# Nanobody substitutions at a helical surface of RP549

The surface this nanobody covers is largely helical, bordered by loops, and mixes aromatic and aliphatic side chains with polar and charged ones. It belongs to RP549, an uncharacterized protein from Rickettsia prowazekii. Nothing here is measured: all structures and effects on binding are computed predictions.

Target sequence: MKEKNILFFFSFLINYLDNLSKNFCFRDYISFELNLLAETGYKLDLTKCCVSHVTTDLTYVSPKSARALSYKVGKPYRDKLLILPKFLLAKDSEITLEEKKQALTLTNYFFNRYLFHNNRQVKAREEFIEYITNI

Starting nanobody: EVQLVESGGRLVRTGGSLRLSCAASGYTFSLYPMGWFRQAPGKEREVVAAISMSGSSTWYADSVKGRFTISRDNAKNTVYLQMNSLKPEDTAVYYCARGFLEVHGFGNSDWYDYWGQGTQVTVSS

Backbone model:
Amino acid sequence: MKEKNILFFFSFLINYLDNLSKNFCFRDYISFELNLLAETGYKLDLTKCCVSHVTTDLTYVSPKSARALSYKVGKPYRDKLLILPKFLLAKDSEITLEEKKQALTLTNYFFNRYLFHNNRQVKAREEFIEYITNI
Amino acid sequence: EVQLVESGGRLVRTGGSLRLSCAASGYTFSLYPMGWFRQAPGKEREVVAAISMSGSSTWYADSVKGRFTISRDNAKNTVYLQMNSLKPEDTAVYYCARGFLEVHGFGNSDWYDYWGQGTQVTVSS
């Protein structure tokens, strides 16, 4: 168990709750989660396709490598890949309900695999997310 | 509203040192990575240093590696740039900027969404 990572996560949650009554922003929350994964050594790499090295048409994330894949490379394996929601590739795009679900599926996978080591931590995050997002 | 206010820019001699500060307000400072940009006369604005939200990871442009050190104090909502061994080429307006996604790399200016007004640093012979 990485005790430092757990304390870091909870300290950021406390700060986030301090601002909850002001404005909830889904983009900020997902950015926080992705940045936390990066801080703990589990950085996703969304800069380019990890196979073809193209920087465009990034559509999937490999659950094994945490790296992006283009549509062309990833399409034959899409049942085994996570979806890369479009709003993570453009800083001012609107976020659809489907994109919110895709983003939470993405971060849920990496938190549960790498950061959380018991069901209590997993369930605590799930309850928190349901509370702030109604998803 | 997000506000970033830089301070500490002044005239210094070549080889001198200077510390810039950036006071952040209007958002939860500790949840965002931060960067320092600079813009010299007639040149495009460039990122020179960046720091993760906890301060555990840093990034530097090649032109400043070993001379500049970025740091942050999340209790004071402040990011700093310690500049040592200053050269005339470091003369620029320095901007503090808020990043929002570390997964695209710290050196990519597209992933910063707010800038301060800037502070002038002038390095003389």

Residues are numbered sequentially along each chain, without an antibody numbering scheme. Every substitution is in the binder, and each variant is compared with the working design, the best one so far.

## CDR3 and neighbouring CDR1

E102Q/H104S, in CDR3, is predicted to impair binding. The pair removes a negative charge and trades an imidazole ring for a small hydroxyl group. Neither this variant nor the starting design can be placed reliably on the target, so contacts offer no explanation. The starting sequence remains the working design.

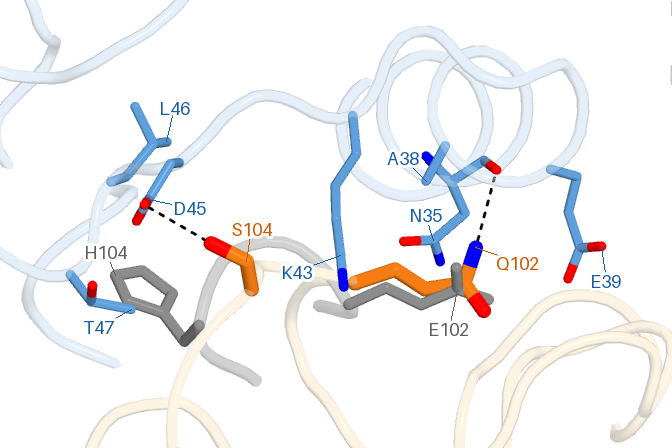
E102Q/H104S near target N35, E39, K43 and L46, with old side chains in gray, new ones in orange and target residues in blue. Each close-up shows one of several predicted models, with close polar atoms joined by dashes; the description keeps to bonds found in a majority of the models.

With Y32Q/F100W, spanning CDR1 and CDR3, the modelled interface improves greatly, and a well-defined complex appears. Binder Q32 hydrogen-bonds to target S31. Binder W100 lies against target R27, S31, F87, L88 and K91, hydrogen-bonds to the backbone of R27, and bonds through its own backbone to target N35.

Tryptophan offers a broad ring and a hydrogen-bond donor, which plausibly suit this partly polar site, while glutamine supplies a flexible amide. Their contributions cannot be separated here, and both enter the working design.

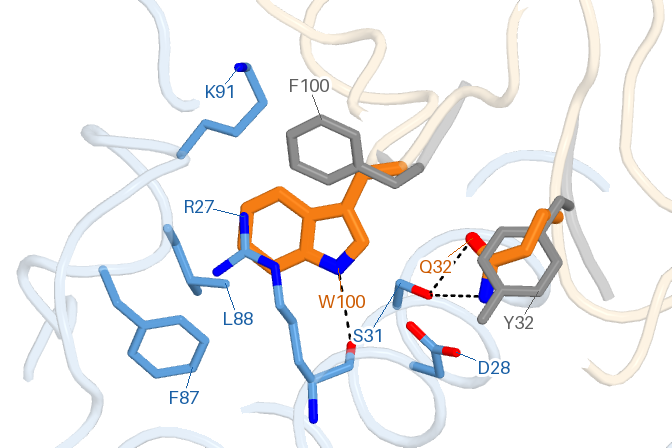
Y32Q/F100W with target R27, D28, S31, F87, L88 and K91.

## CDR3 along the target's helices and loops

E102L leaves predicted binding about unchanged. Binder E102 rests against target N35 and E39 and makes a backbone hydrogen bond to N35, but its negative charge sits close to that of E39. Leucine only grazes target N35 and K43, while binder V103 and H104 pick up contact with target L46. Relief of repulsion may offset the lost bond and packing. The working design keeps E102.

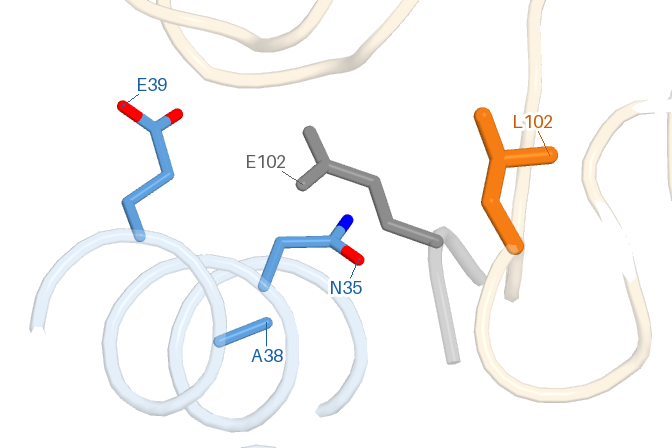
E102L beside target N35, A38 and E39.

Further along CDR3, W111Y is expected to give a weaker binder. The tryptophan covers target L89, A90 and K91, whereas tyrosine makes only glancing contact with L88 and L89. Binder W100 also loses its bond to the target R27 backbone. The smaller ring probably covers this stretch less well, and W111 stays.

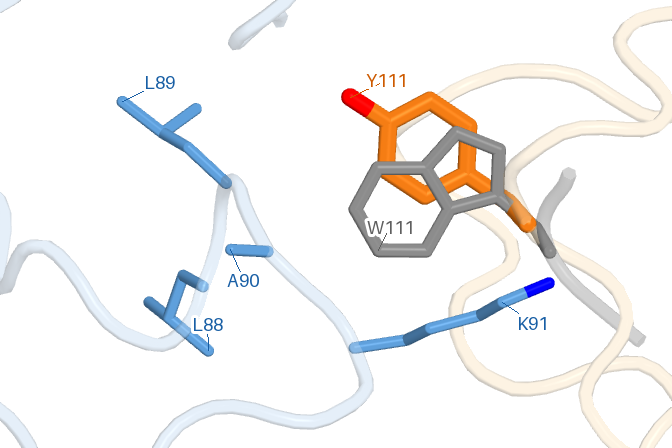
W111Y against target L88, L89, A90 and K91.

Under E102R, the modelled interface deteriorates sharply. Arginine might seem a natural partner for target E39, yet the glutamate's contacts with N35 and E39 give way to a complex with no reliable arrangement. There are no new contacts to explain the result, and the substitution is dropped.

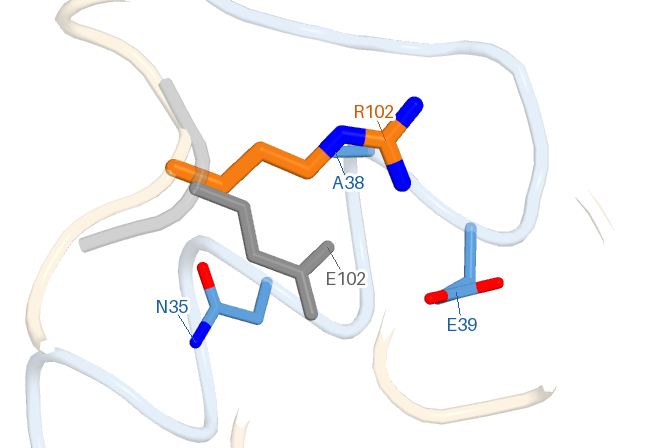
E102R with target N35, A38 and E39.

T28M/W111Y is predicted to be harmful. In CDR1, methionine settles against target F12 and Y16, which threonine hardly reaches. Binder Y111 now touches target L89 and hydrogen-bonds to its backbone, but again lacks the tryptophan's contacts with A90 and K91. Since W111Y is unfavorable alone, it may account for the decline, and the separate effect of T28M is unknown. Neither is kept.

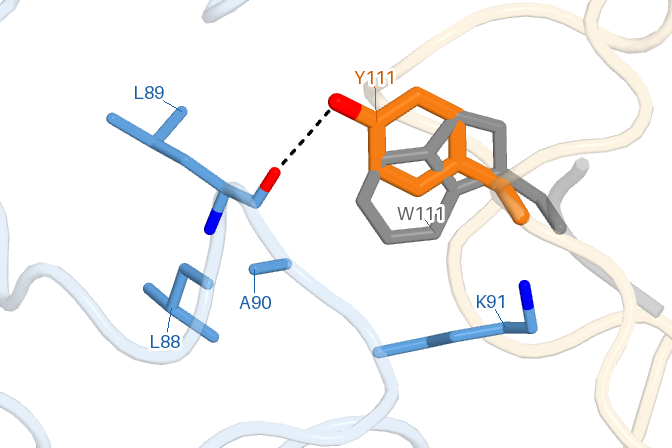
W111Y, from the T28M/W111Y variant, beside target L88 to K91.

The modelled interaction gets far weaker with W100G/L101W. In the working design, binder W100 bridges the target's R27 and F87 regions, and binder L101 nestles against target S31, L34 and L88. The variant has no dependable placement. Loss of the ring at 100, glycine's flexibility or crowding at 101 could each contribute, so both positions stay as they were.

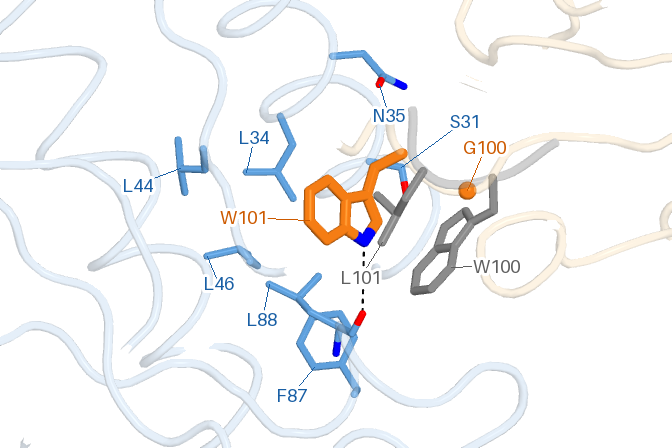
W100G/L101W among target S31, L34, N35, F87 and L88.

## CDR1 at the aromatic patch

L31T is predicted to improve binding. Leucine contacts target F12, Y16 and F32. Threonine gives up Y16 but keeps the phenylalanines, and its backbone now hydrogen-bonds to target N35. Binder T28 also comes to rest against target F12. The shorter side chain may let CDR1 sit more snugly, and T31 joins the working design.

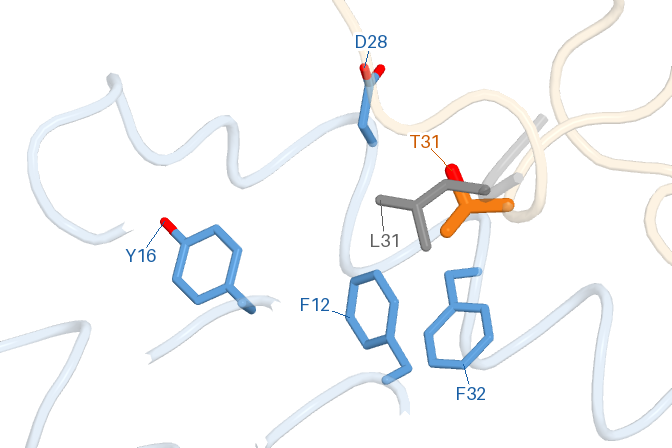
L31T facing target F12, Y16, D28 and F32.

With T31S, the modelled interaction gets weaker. The binder's serine touches target Y16 and F32, but the contact with F12 and the backbone bond to N35 are gone. Serine retains the hydroxyl and lacks the methyl group, which suggests that threonine's methyl helps position the loop. T31 is retained.

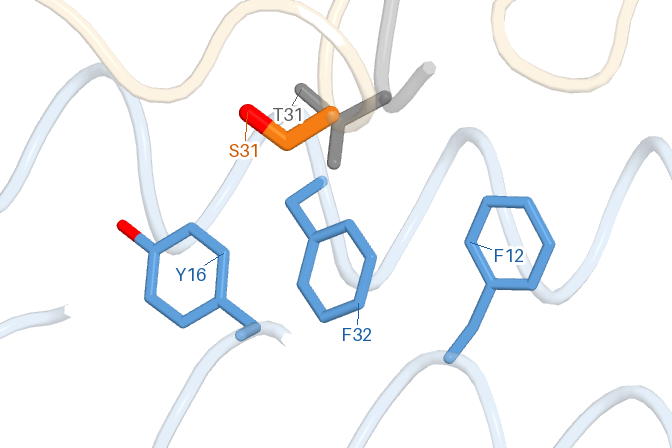
T31S with target F12, Y16 and F32.

## Ring side chains in CDR3 and CDR1

H104L is expected to make a weaker binder. Histidine hydrogen-bonds to the backbone of target L88, whereas leucine makes nonpolar contact with target L46 and L89. A leucine side chain cannot satisfy a polar backbone group, and the added packing apparently does not compensate, though hydrogen bonds also shift elsewhere. H104 stays.

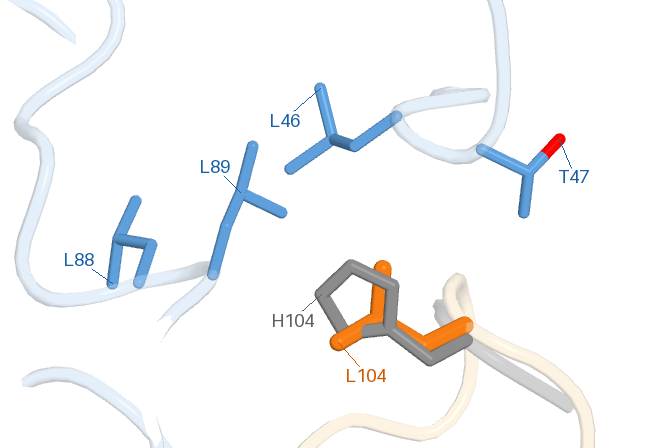
H104L near target L46, T47, L88 and L89.

W100F is predicted to be harmless, with no clear gain. Phenylalanine keeps contact with target R27 and S31, but loses F87, L88 and the bond to the R27 backbone. Meanwhile binder T28 and T31 shift toward target L17. The indole's hydrogen bond thus seems dispensable in this background, a caution against crediting the earlier Y32Q/F100W gain to tryptophan alone. The working design keeps W100.

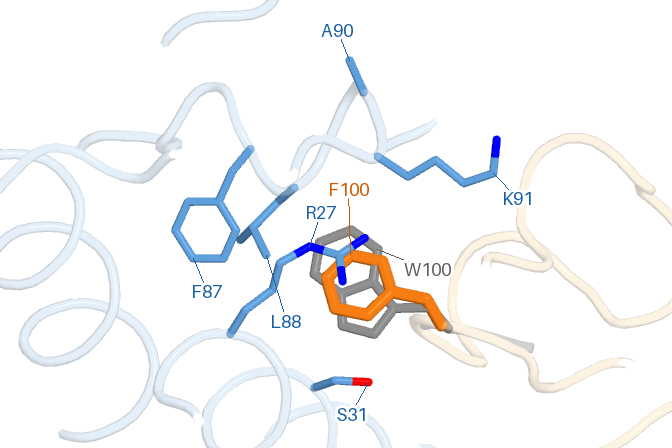
W100F among target R27, S31, F87, L88 and K91.

For T31F/W100F, the modelled interface deteriorates. Binder F31 keeps threonine's contacts and adds target Y16, D28 and Y29, while F100 lies against target R27, S31, F87 and L88 without the bond to R27. Because W100F alone is roughly neutral, T31F is the likelier cause. Its broader contact does not explain the decline, although the bulky ring may alter how CDR1 sits. The pair is discarded.

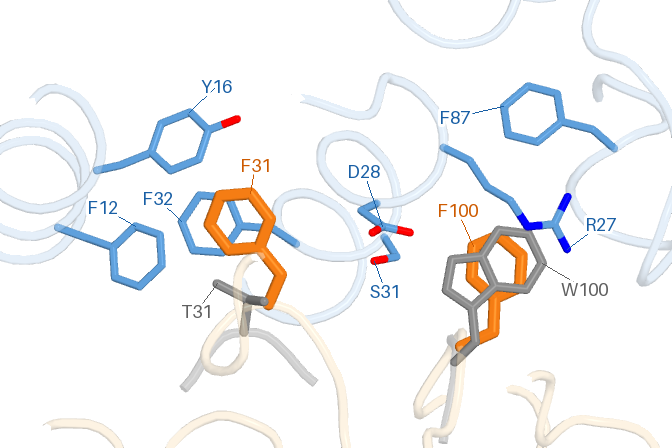
T31F/W100F with target F12, Y16, R27, S31, F32 and F87.

## CDR1 and CDR2 at the N-terminal helix

S30M is predicted to be slightly helpful. Serine scarcely meets target F8, while the longer, nonpolar methionine lies across F8 and F12. In CDR2, binder M53 and S54 also gain contact with F8. However, the salt bridge from binder D113 to target R27 disappears, as does the backbone bond from binder S54 to target E39, which may be why the gain is small. M30 is carried forward.

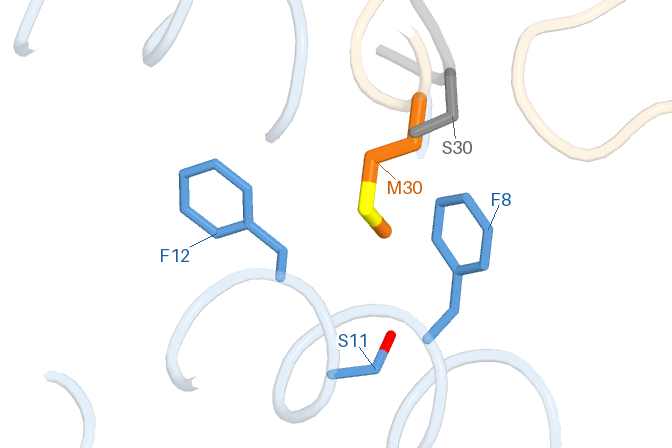
S30M beside target F8, S11 and F12.

## CDR3 across the central helix

The modelled interaction holds about steady with E102Q. Glutamine preserves the packing and backbone bond at target N35, and sheds both the contact with target E39 and the like-charge pairing. Together with E102L, this suggests that the negative charge is neither needed nor very costly. E102 remains.

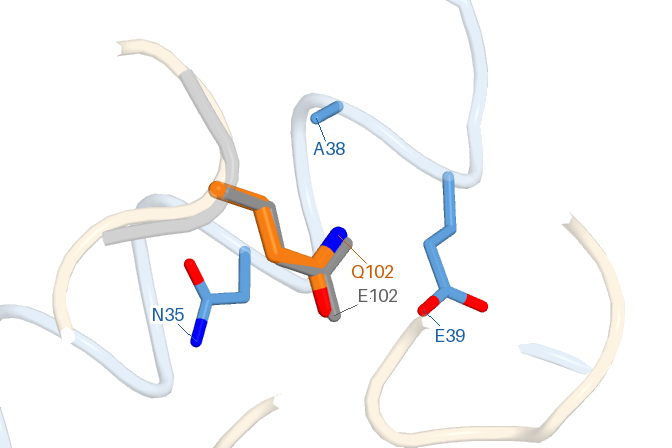
E102Q next to target N35, A38 and E39.

W100L is predicted to impair binding severely. Leucine touches target K91 and makes a backbone bond to N35, but loses the tryptophan's hold on R27, S31, F87 and L88. Binder Q32 also loses its bond to target S31. Since phenylalanine is tolerated, the site seems to need a flat aromatic ring, with hydrophobicity alone insufficient. W100 stays.

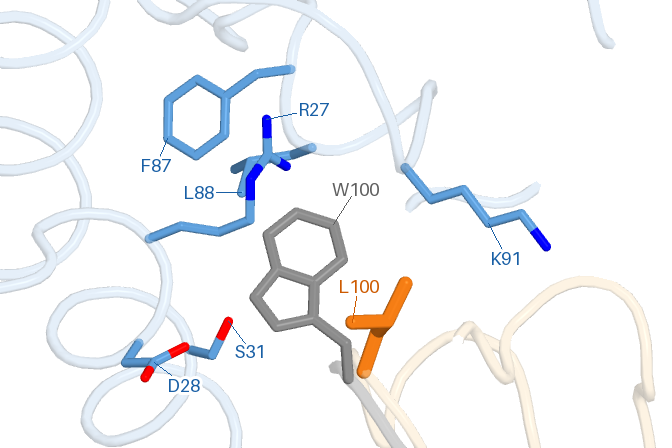
W100L among target R27, D28, S31, F87, L88 and K91.

## The whole interface

The best design overall carries S30M/L31T/Y32Q/F100W. It is expected to be a far stronger binder than the start, and its interface is modelled with confidence.

Final nanobody: EVQLVESGGRLVRTGGSLRLSCAASGYTFMTQPMGWFRQAPGKEREVVAAISMSGSSTWYADSVKGRFTISRDNAKNTVYLQMNSLKPEDTAVYYCARGWLEVHGFGNSDWYDYWGQGTQVTVSS

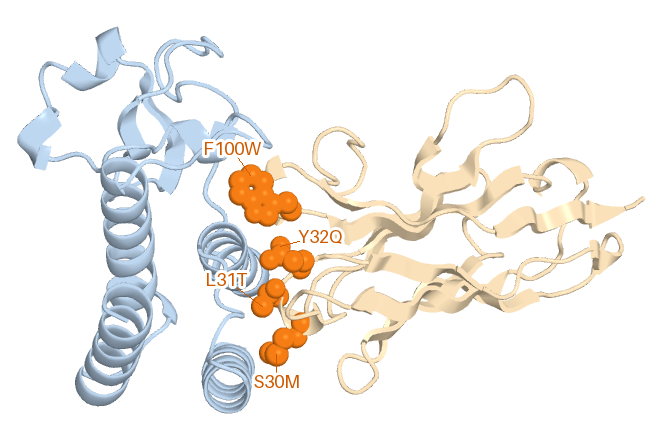
The final complex, with the target in pale blue, the binder in pale orange and side chains that differ from the start as orange spheres.

In the binder's CDR3, the predictions favor an aromatic ring at 100 against target R27 and S31, tryptophan at 111 over target L89 to K91, and histidine at 104 to bond with the target L88 backbone. Binder position 102 accepts glutamate, glutamine or leucine.

In CDR1, they favor compact threonine at 31 against target F12 and F32 and, more mildly, methionine at 30 across target F8 and F12. Binder Q32 supplies hydrogen bonds to target D28 and S31, though it is never tested alone. The same caveat applies to the packing of binder L101 and M53, and to the salt bridge from binder R98 to target D28.

The predictions argue most strongly against leucine at 100, the W100G/L101W pair and arginine at 102. They also disfavor serine and probably phenylalanine at binder position 31, leucine at 104 and tyrosine at 111.